The target is an arsenate reductase of the glutaredoxin family, from Spirochaetaceae. Its site combines two helical patches with strands and loops, offering exposed backbone alongside charged side chains.

Target sequence: MIPQIIGTKKSAAFRRCLRFCKERGITVQERDLYAQPLQPGELDTIAAGCGGMEALIDTDSKSYRQRGFAWMDYDPREELLEDPGLLRQPLVRCDRGVCLDPGEAELKKLLL

The binder is a nanobody, numbered sequentially along its chain, and starts as: EVQLVESGGGLVQAGGSLRLSCVASGIIPDGLVRAWYRQPPGNERDWVATINVDGTYYADSVKGRFTVSRDNAKNTLYLQMNSLEPEDTATYYCWDFPSEIWGQGTLVTVSS

Predicted structure:
């Protein structure tokens, strides 16, 4: 399958990942989560690969701080399905696996 | 065709240890994301542990007692289970990302 680079257009990390692929001639599918949200089954699969639902939450995100989640119990799955801004990004998914916010070494293992 | 074959299950006394193996065929071994799940009798399949390109991850219920590892030369995933409890009784499944295939499972029974 063509690798998917998943995130939001405002994320610098998302844009850096796209540039990494472009510079190496790697054809990828760019997926903007506000245009194409994750389906519940997709989220479940990704969470299993990335160390669980809570591992997907970007605790430094504006959404996380504005919702006050540091001070309350919340359901990560339910909240991630409602608000893509909570997701750590980029999410890279391909035939070889999935990785959350990968560095260059992880990108090479997944995509090359 | 991709196949996953689990082994190493059996009957063990509480406090004991077992090492499960999962041999994969038809999967390129380097960099792949793989996980262990378990299905207790009469219950749904629960995530146990994941090995990814960036590390290993564990469910809270097994953290500190179970260790996931792999031997890429043998295309084999391992689960070392220590300090077993009756609540660990389940059929244990190996799972491959992104193929999303399951093995046939290996039964672990922990008696008091």
């Amino acid at each position: 399958m063509i690798p998917q680079i998943i995130g939001t257009k405002k994320s610098a990390a998302f844009r850096r990942c796209l540039r990494f692929c472009k510079e190496r001639g790697i054809t990828v599918q760019e997926r903007d989560l506000y245009a194409q949200p994750l389906q519940p089954g997709e989220l479940d699969t990704i969470a299993a690969g990335c160390g669980g639902m809570e591992a997907l939450i970007d605790t430094d995100s504006k959404s996380y701080r504005q919702r006050g989640f540091a001070w309350m119990d919340y359901d990560p799955r339910e909240e991630l399905l409602e608000d893509p801004g909570l997701l750590r990004q980029p999410l890279v998914r391909c035939d070889r696996g999935v990785c959350l916010d990968p560095g260059e070494a992880e990108l090479k293992k997944l995509l090359l | 065709e991709v196949q996953l074959v689990e082994s190493g299950g059996g009957l063990v006394q509480a406090g004991g240890s077992l090492r499960l193996s999962c041999v994969a065929s038809g999967i390129i071994p380097d960099g792949l994301v793989r996980a262990w799940y378990r299905q207790p009798p009469g219950n749904e399949r629960d995530w146990v542990a994941t090995i990814n390109v960036d590390g290993t991850y564990y469910a809270d219920s097994v953290k500190g007692r179970f260790t996931v590892s792999r031997d890429n030369a043998k295309n084999t995933l391992y689960l070392q289970m220590n300090s077993l409890e009756p609540e660990d009784t389940a059929t244990y499944y190996c799972w491959d990302f992104p193929s999303e295939i399951w093995g046939q499972g290996t039964l672990v029974t922990v008696s008091s």

Every structure and binding effect here is a model's computed estimate, not a measurement. Each variant makes substitutions in the baseline, the best binder so far, and is compared with it.

In which direction does V33Y/N52L shift affinity for the target?

Prediction: Downward, and sharply; no reliable pose emerges. In the baseline, CDR1's V33 rests against target G49 and G97, while CDR2's N52 hydrogen-bonds to the target backbone at G49 and V98. Tyrosine may crowd this space, and leucine's side chain cannot form those bonds.

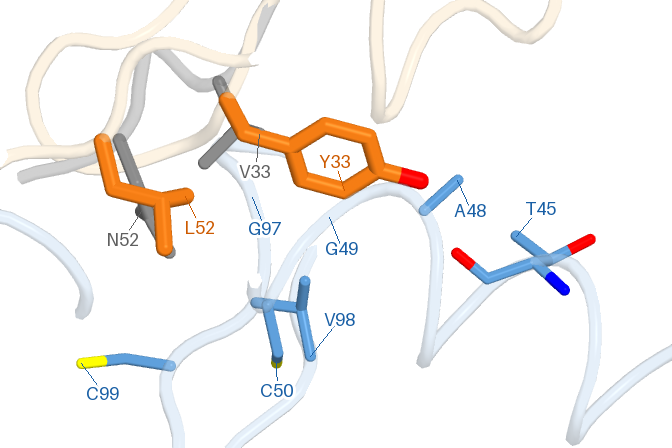
V33Y/N52L overlaid near target G49, G97 and V98, with old side chains gray, new ones orange and target residues blue. Throughout, dashed lines are the polar contacts of just the one model drawn; the discussion ignores those that don't recur across predictions.

Does the binder attach better after N52I/F97I?

Prediction: No, far less well, with no dependable pose. Isoleucine again removes the binder's hydrogen-bonding amide at 52. The other substitution takes away a CDR3 ring that covers target T45, R93, G97 and V98. Either loss could be responsible.

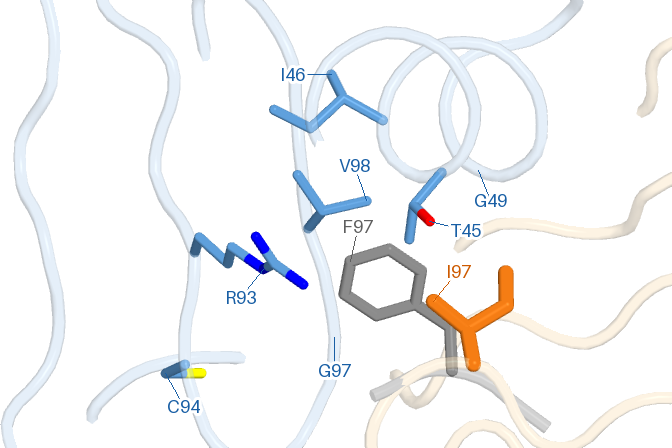
F97I overlaid near target T45, R93, G97 and V98.

Is T50D/Y57F/E100K worth keeping for binding?

Prediction: No, binding declines steeply and the model cannot place the binder confidently. In CDR2, T50 normally hydrogen-bonds to the backbone of target A48, and Y57 touches target G51. CDR3's E100 pairs with target R93, which lysine would probably repel. The three effects cannot be separated.

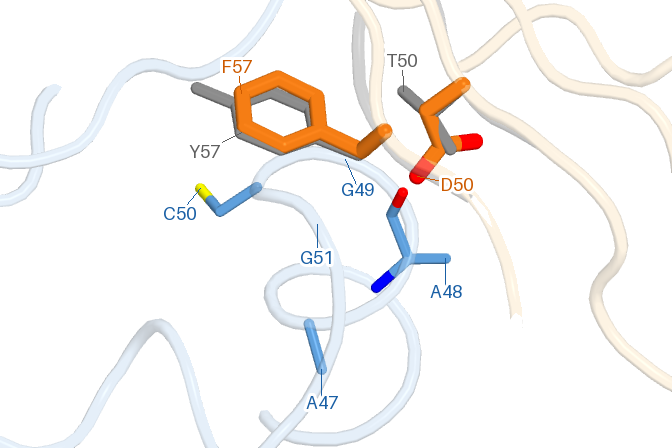
T50D/Y57F overlaid near target A48, G49 and G51.

How would you describe the impact of D54K on binding?

Prediction: Strongly positive. The CDR2 aspartate only grazes target C99 and E106. Lysine packs against both, forms a salt bridge with E106 and hydrogen-bonds to the backbone of target D101. A positive charge apparently suits this acidic patch, even though binder N52 loses its bond to target V98. D54K enters the baseline.

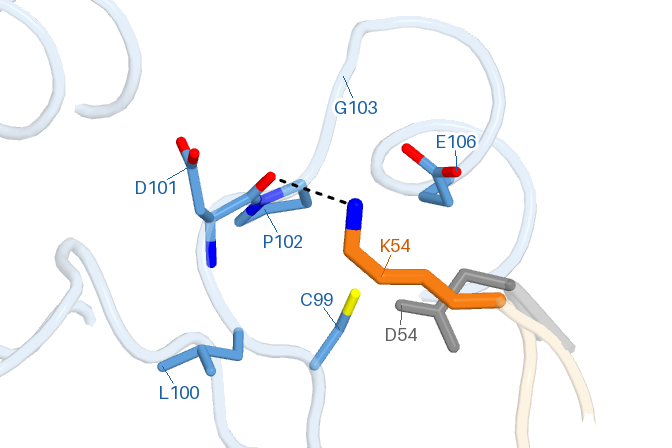
D54K beside target C99, D101 and E106.

Would you expect W95Y to destabilise the complex?

Prediction: No, stability likely stays about the same. CDR3's tryptophan lies on target T45 and A48, whereas tyrosine makes no lasting contact. Binder F97 trades target R93 and G97 for A48 and G49, which may compensate. The baseline keeps W95.

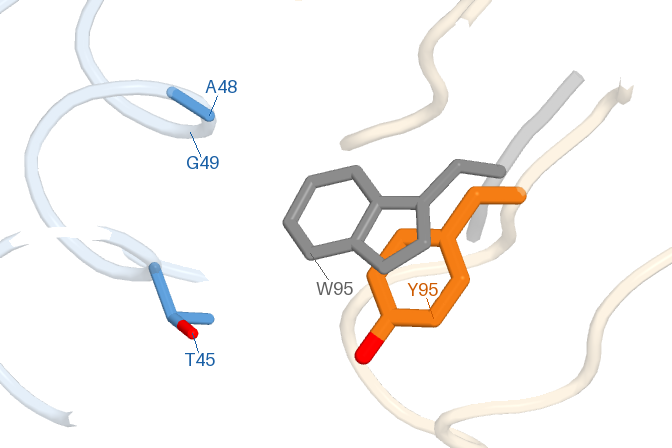
W95Y beside target T45, A48 and G49.

Is Y57Q enhancing, neutral or detrimental to affinity?

Prediction: Detrimental. Both side chains touch target G51, so the local contacts do not explain the decline, although binder P98 also leaves target R96. A flat ring may cover glycine better than a flexible amide does.

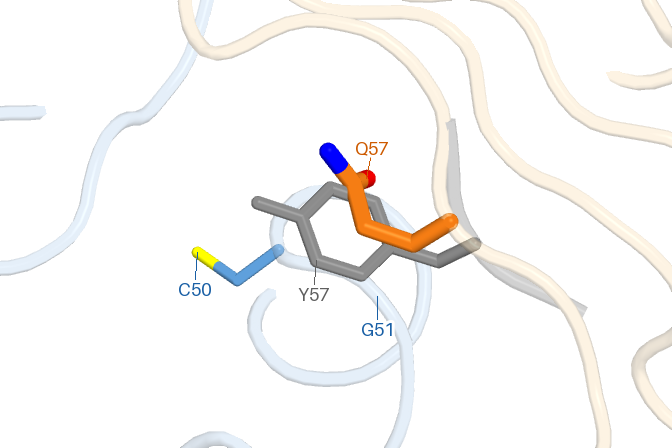
Y57Q beside target C50 and G51.

Which way does V33D move affinity?

Prediction: Steeply downward, leaving no credible pose. Valine fits against target G49 and G97. Aspartate would probably bury a charge there, shedding its water with no positive partner in return.

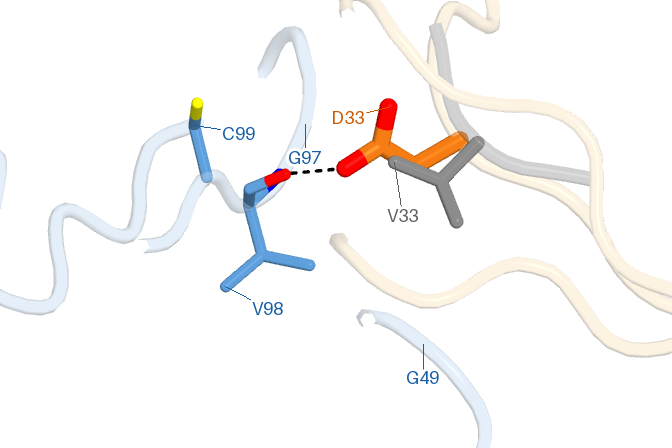
V33D beside target G49, G97 and V98.

Does D30Q/L32M/E100D help the binder attach?

Prediction: No, it attaches less well. In CDR1, Q30 only brushes target R96, where D30 packs. M32 retains the backbone bond to R96 and the contact with target K109, but loses leucine's packing on R96 and L110. The shorter D100 no longer reaches target R93, and binder K54 loses its salt bridge too. Any of these losses may contribute.

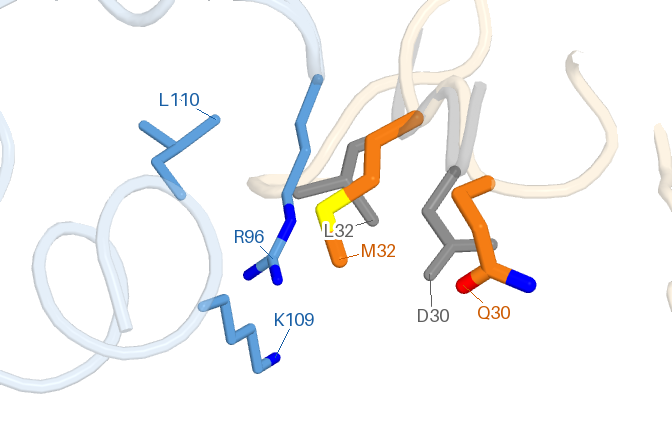
L32M/D30Q beside target R96, K109 and L110.

Would P29A/V33A/P98Q be worth adopting?

Prediction: No, binding falls markedly. Binder position 29 has no steady contact either way. A33 scarcely reaches target G49 and loses G97, suggesting that alanine underfills the space. In CDR3, Q98 keeps target D95 but loses R96, while binder K54's salt bridge also disappears.

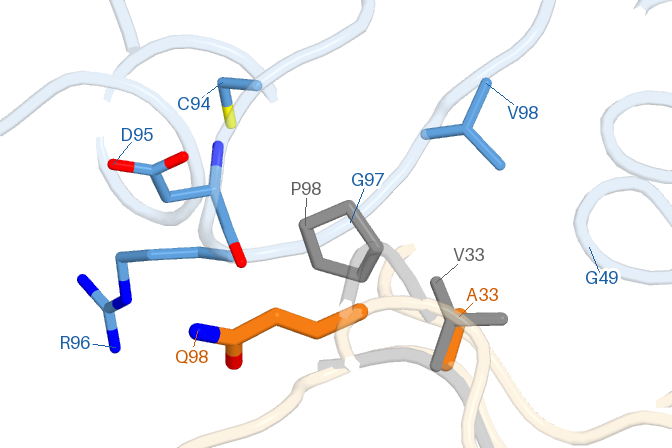
P98Q/V33A beside target G49, D95, R96 and G97.

What impact does G31P/Y57R/P98V have on binding?

Prediction: Strongly negative. The binder adopts a different pose: R57 meets target W71 and M72 instead of G51, and V98 bonds through backbone to target Q66 instead of packing on D95 and R96. P31 loses glycine's faint contact with target R96. Which substitution drives the move is unclear.

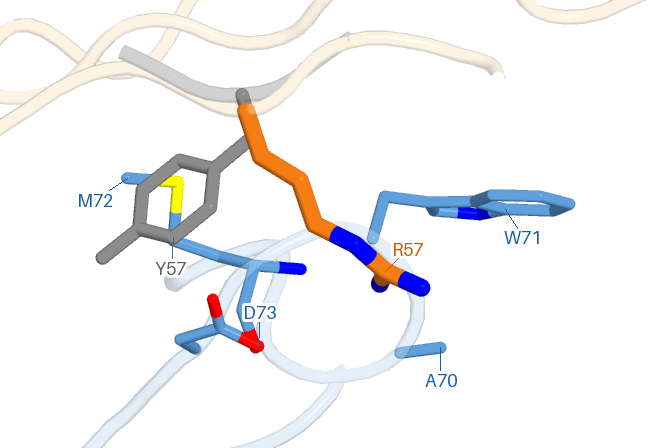
Y57R near target W71 and M72, with the two binders overlaid.

Should V33T/Y57F/S99R destabilise the complex?

Prediction: No, the complex is likely stabilised. Threonine, similar to valine in size, keeps contact with target G49 and adds a hydrogen bond to the backbone of target V98. F57 still covers target G51. CDR3's R99 bonds to the backbone of target D95, where serine has no steady contact. The new bonds plausibly outweigh binder E100's lost salt bridge, though no substitution earns individual credit. All three join the baseline.

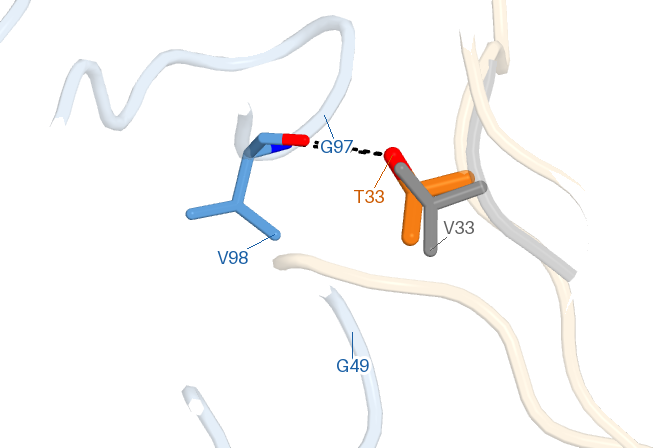
V33T beside target G49, G97 and V98.

How would you classify F57H/P98A: enhancing, neutral or detrimental?

Prediction: Enhancing. Histidine keeps a ring on target G51, and alanine touches both target D95 and R96, where proline now reaches only D95. Binder E100 regains its salt bridge with target R93 while leaving T45. Removing proline may let CDR3 settle better, but the pair is tested together. Both are carried forward.

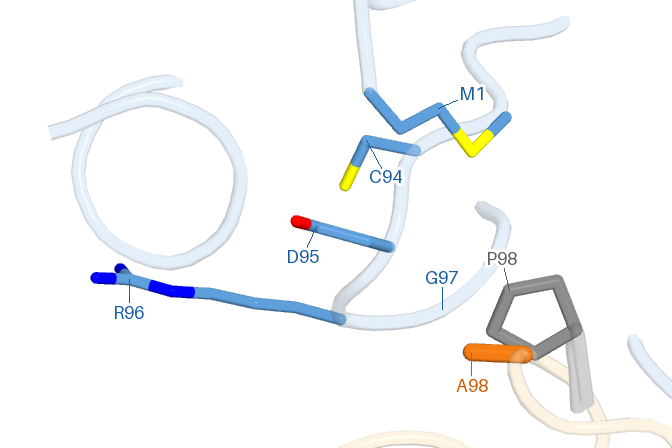
P98A beside target D95, R96 and G97.

In which direction does W95H push affinity?

Prediction: Downward. Histidine loses tryptophan's packing on target T45 and A48, and binder F97 slips off target R93 and G97. Tyrosine loses the same contacts without a clear penalty, so contacts alone do not explain this; the smaller, more polar ring may support its neighbours less well.

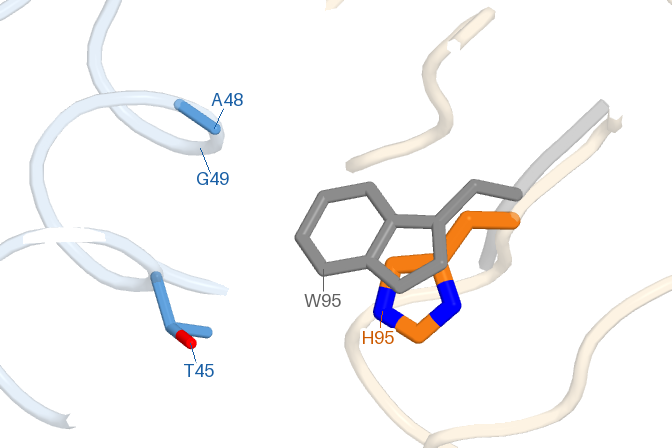
W95H beside target T45, A48 and G49.

After V53Y/K54S/R99H, does the binder attach better?

Prediction: No, much less well, and no trustworthy pose remains. CDR2's V53 nestles among target C99, E106, K109 and L110, where tyrosine may be too bulky. Serine gives up K54's salt bridge to target E106. Binder R99 only skims target D95 in this baseline, making the CDR2 substitutions the likelier causes.

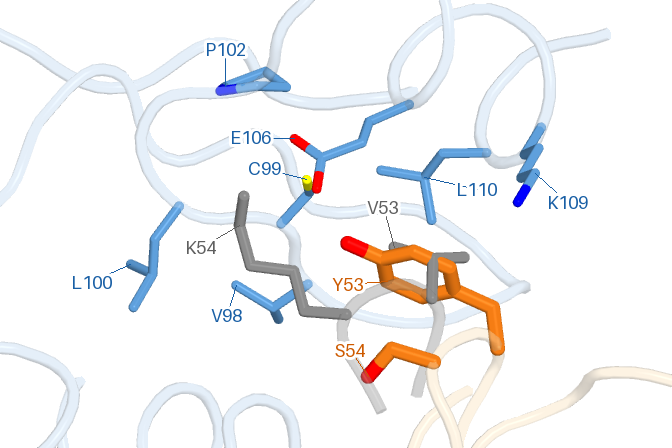
V53Y/K54S overlaid near target C99, E106, K109 and L110.

For binding purposes, is L32V worth keeping?

Prediction: No, binding declines sharply. Leucine spans target R96, K109 and L110 and shares a backbone hydrogen bond with R96. Valine retains only the packing on R96. Neighbouring binder T33 takes over that backbone bond but loses its hold on target V98, suggesting that the shorter side chain shifts CDR1.

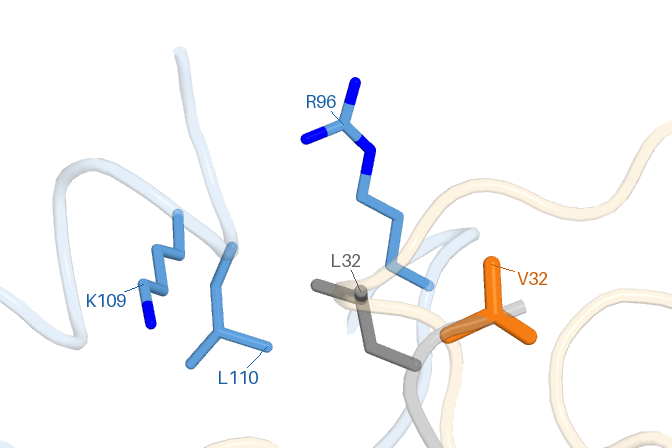
L32V beside target R96, K109 and L110.

How does F97T/E100Y affect binding?

Prediction: Very negatively. Phenylalanine covers target T45, G49, R93, G97 and V98, whereas threonine merely grazes V98. Y100 hydrogen-bonds to target R93 but cannot replace glutamate's charge pairing. Both substitutions plausibly cost affinity.

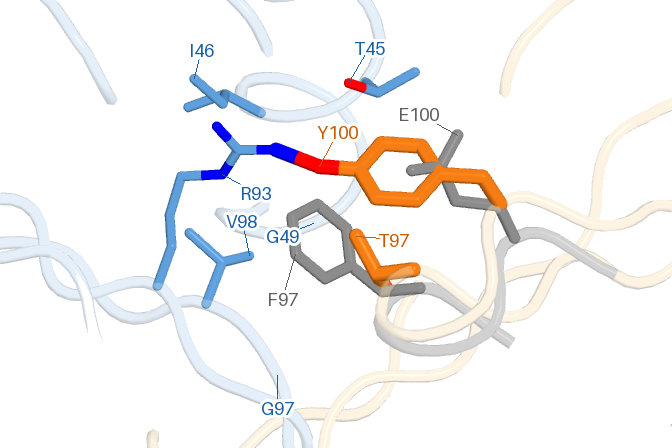
F97T/E100Y beside target T45, G49, R93 and V98.

The best design overall carries V33T/D54K/Y57H/P98A/S99R. It has a confidently modelled interface and is predicted to bind far better than the starting nanobody.

Final sequence: EVQLVESGGGLVQAGGSLRLSCVASGIIPDGLTRAWYRQPPGNERDWVATINVKGTHYADSVKGRFTVSRDNAKNTLYLQMNSLEPEDTATYYCWDFAREIWGQGTLVTVSS

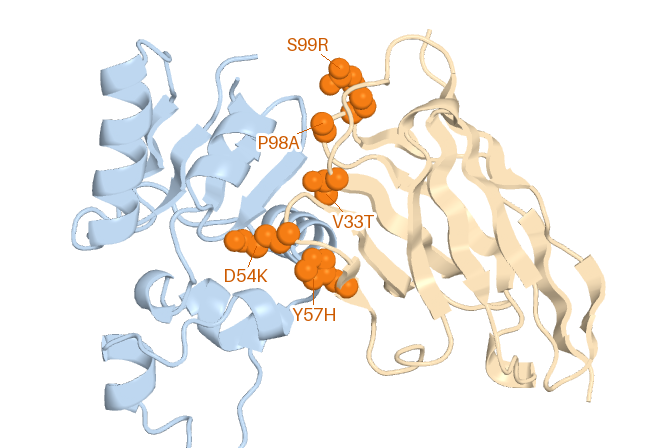
The final complex, with the target pale blue, the binder pale orange and side chains that differ from the start as orange spheres.

For this target, the predictions favor small, uncharged hydrogen-bonding side chains against its exposed backbone: binder T33, T50 and N52 meet target V98, A48 and G49, respectively. Around them, they favor hydrophobic packing, with binder L32 and V53 against target K109 and L110, F97 bridging the helix and strands, and a large aromatic at 95. A ring at binder position 57 suits target G51, and alanine at 98 fits beside target D95 and R96.

They also favor complementary charges, most clearly binder K54 opposite target E106, with binder E100 opposite target R93. The changes to avoid on their own are aspartate at binder position 33, valine at 32, glutamine at 57 and histidine at 95. Combined variants also caution, less conclusively, against bulk at 33 or 53, losing the amide at 52, shrinking 97 and giving up either salt bridge without compensating contacts.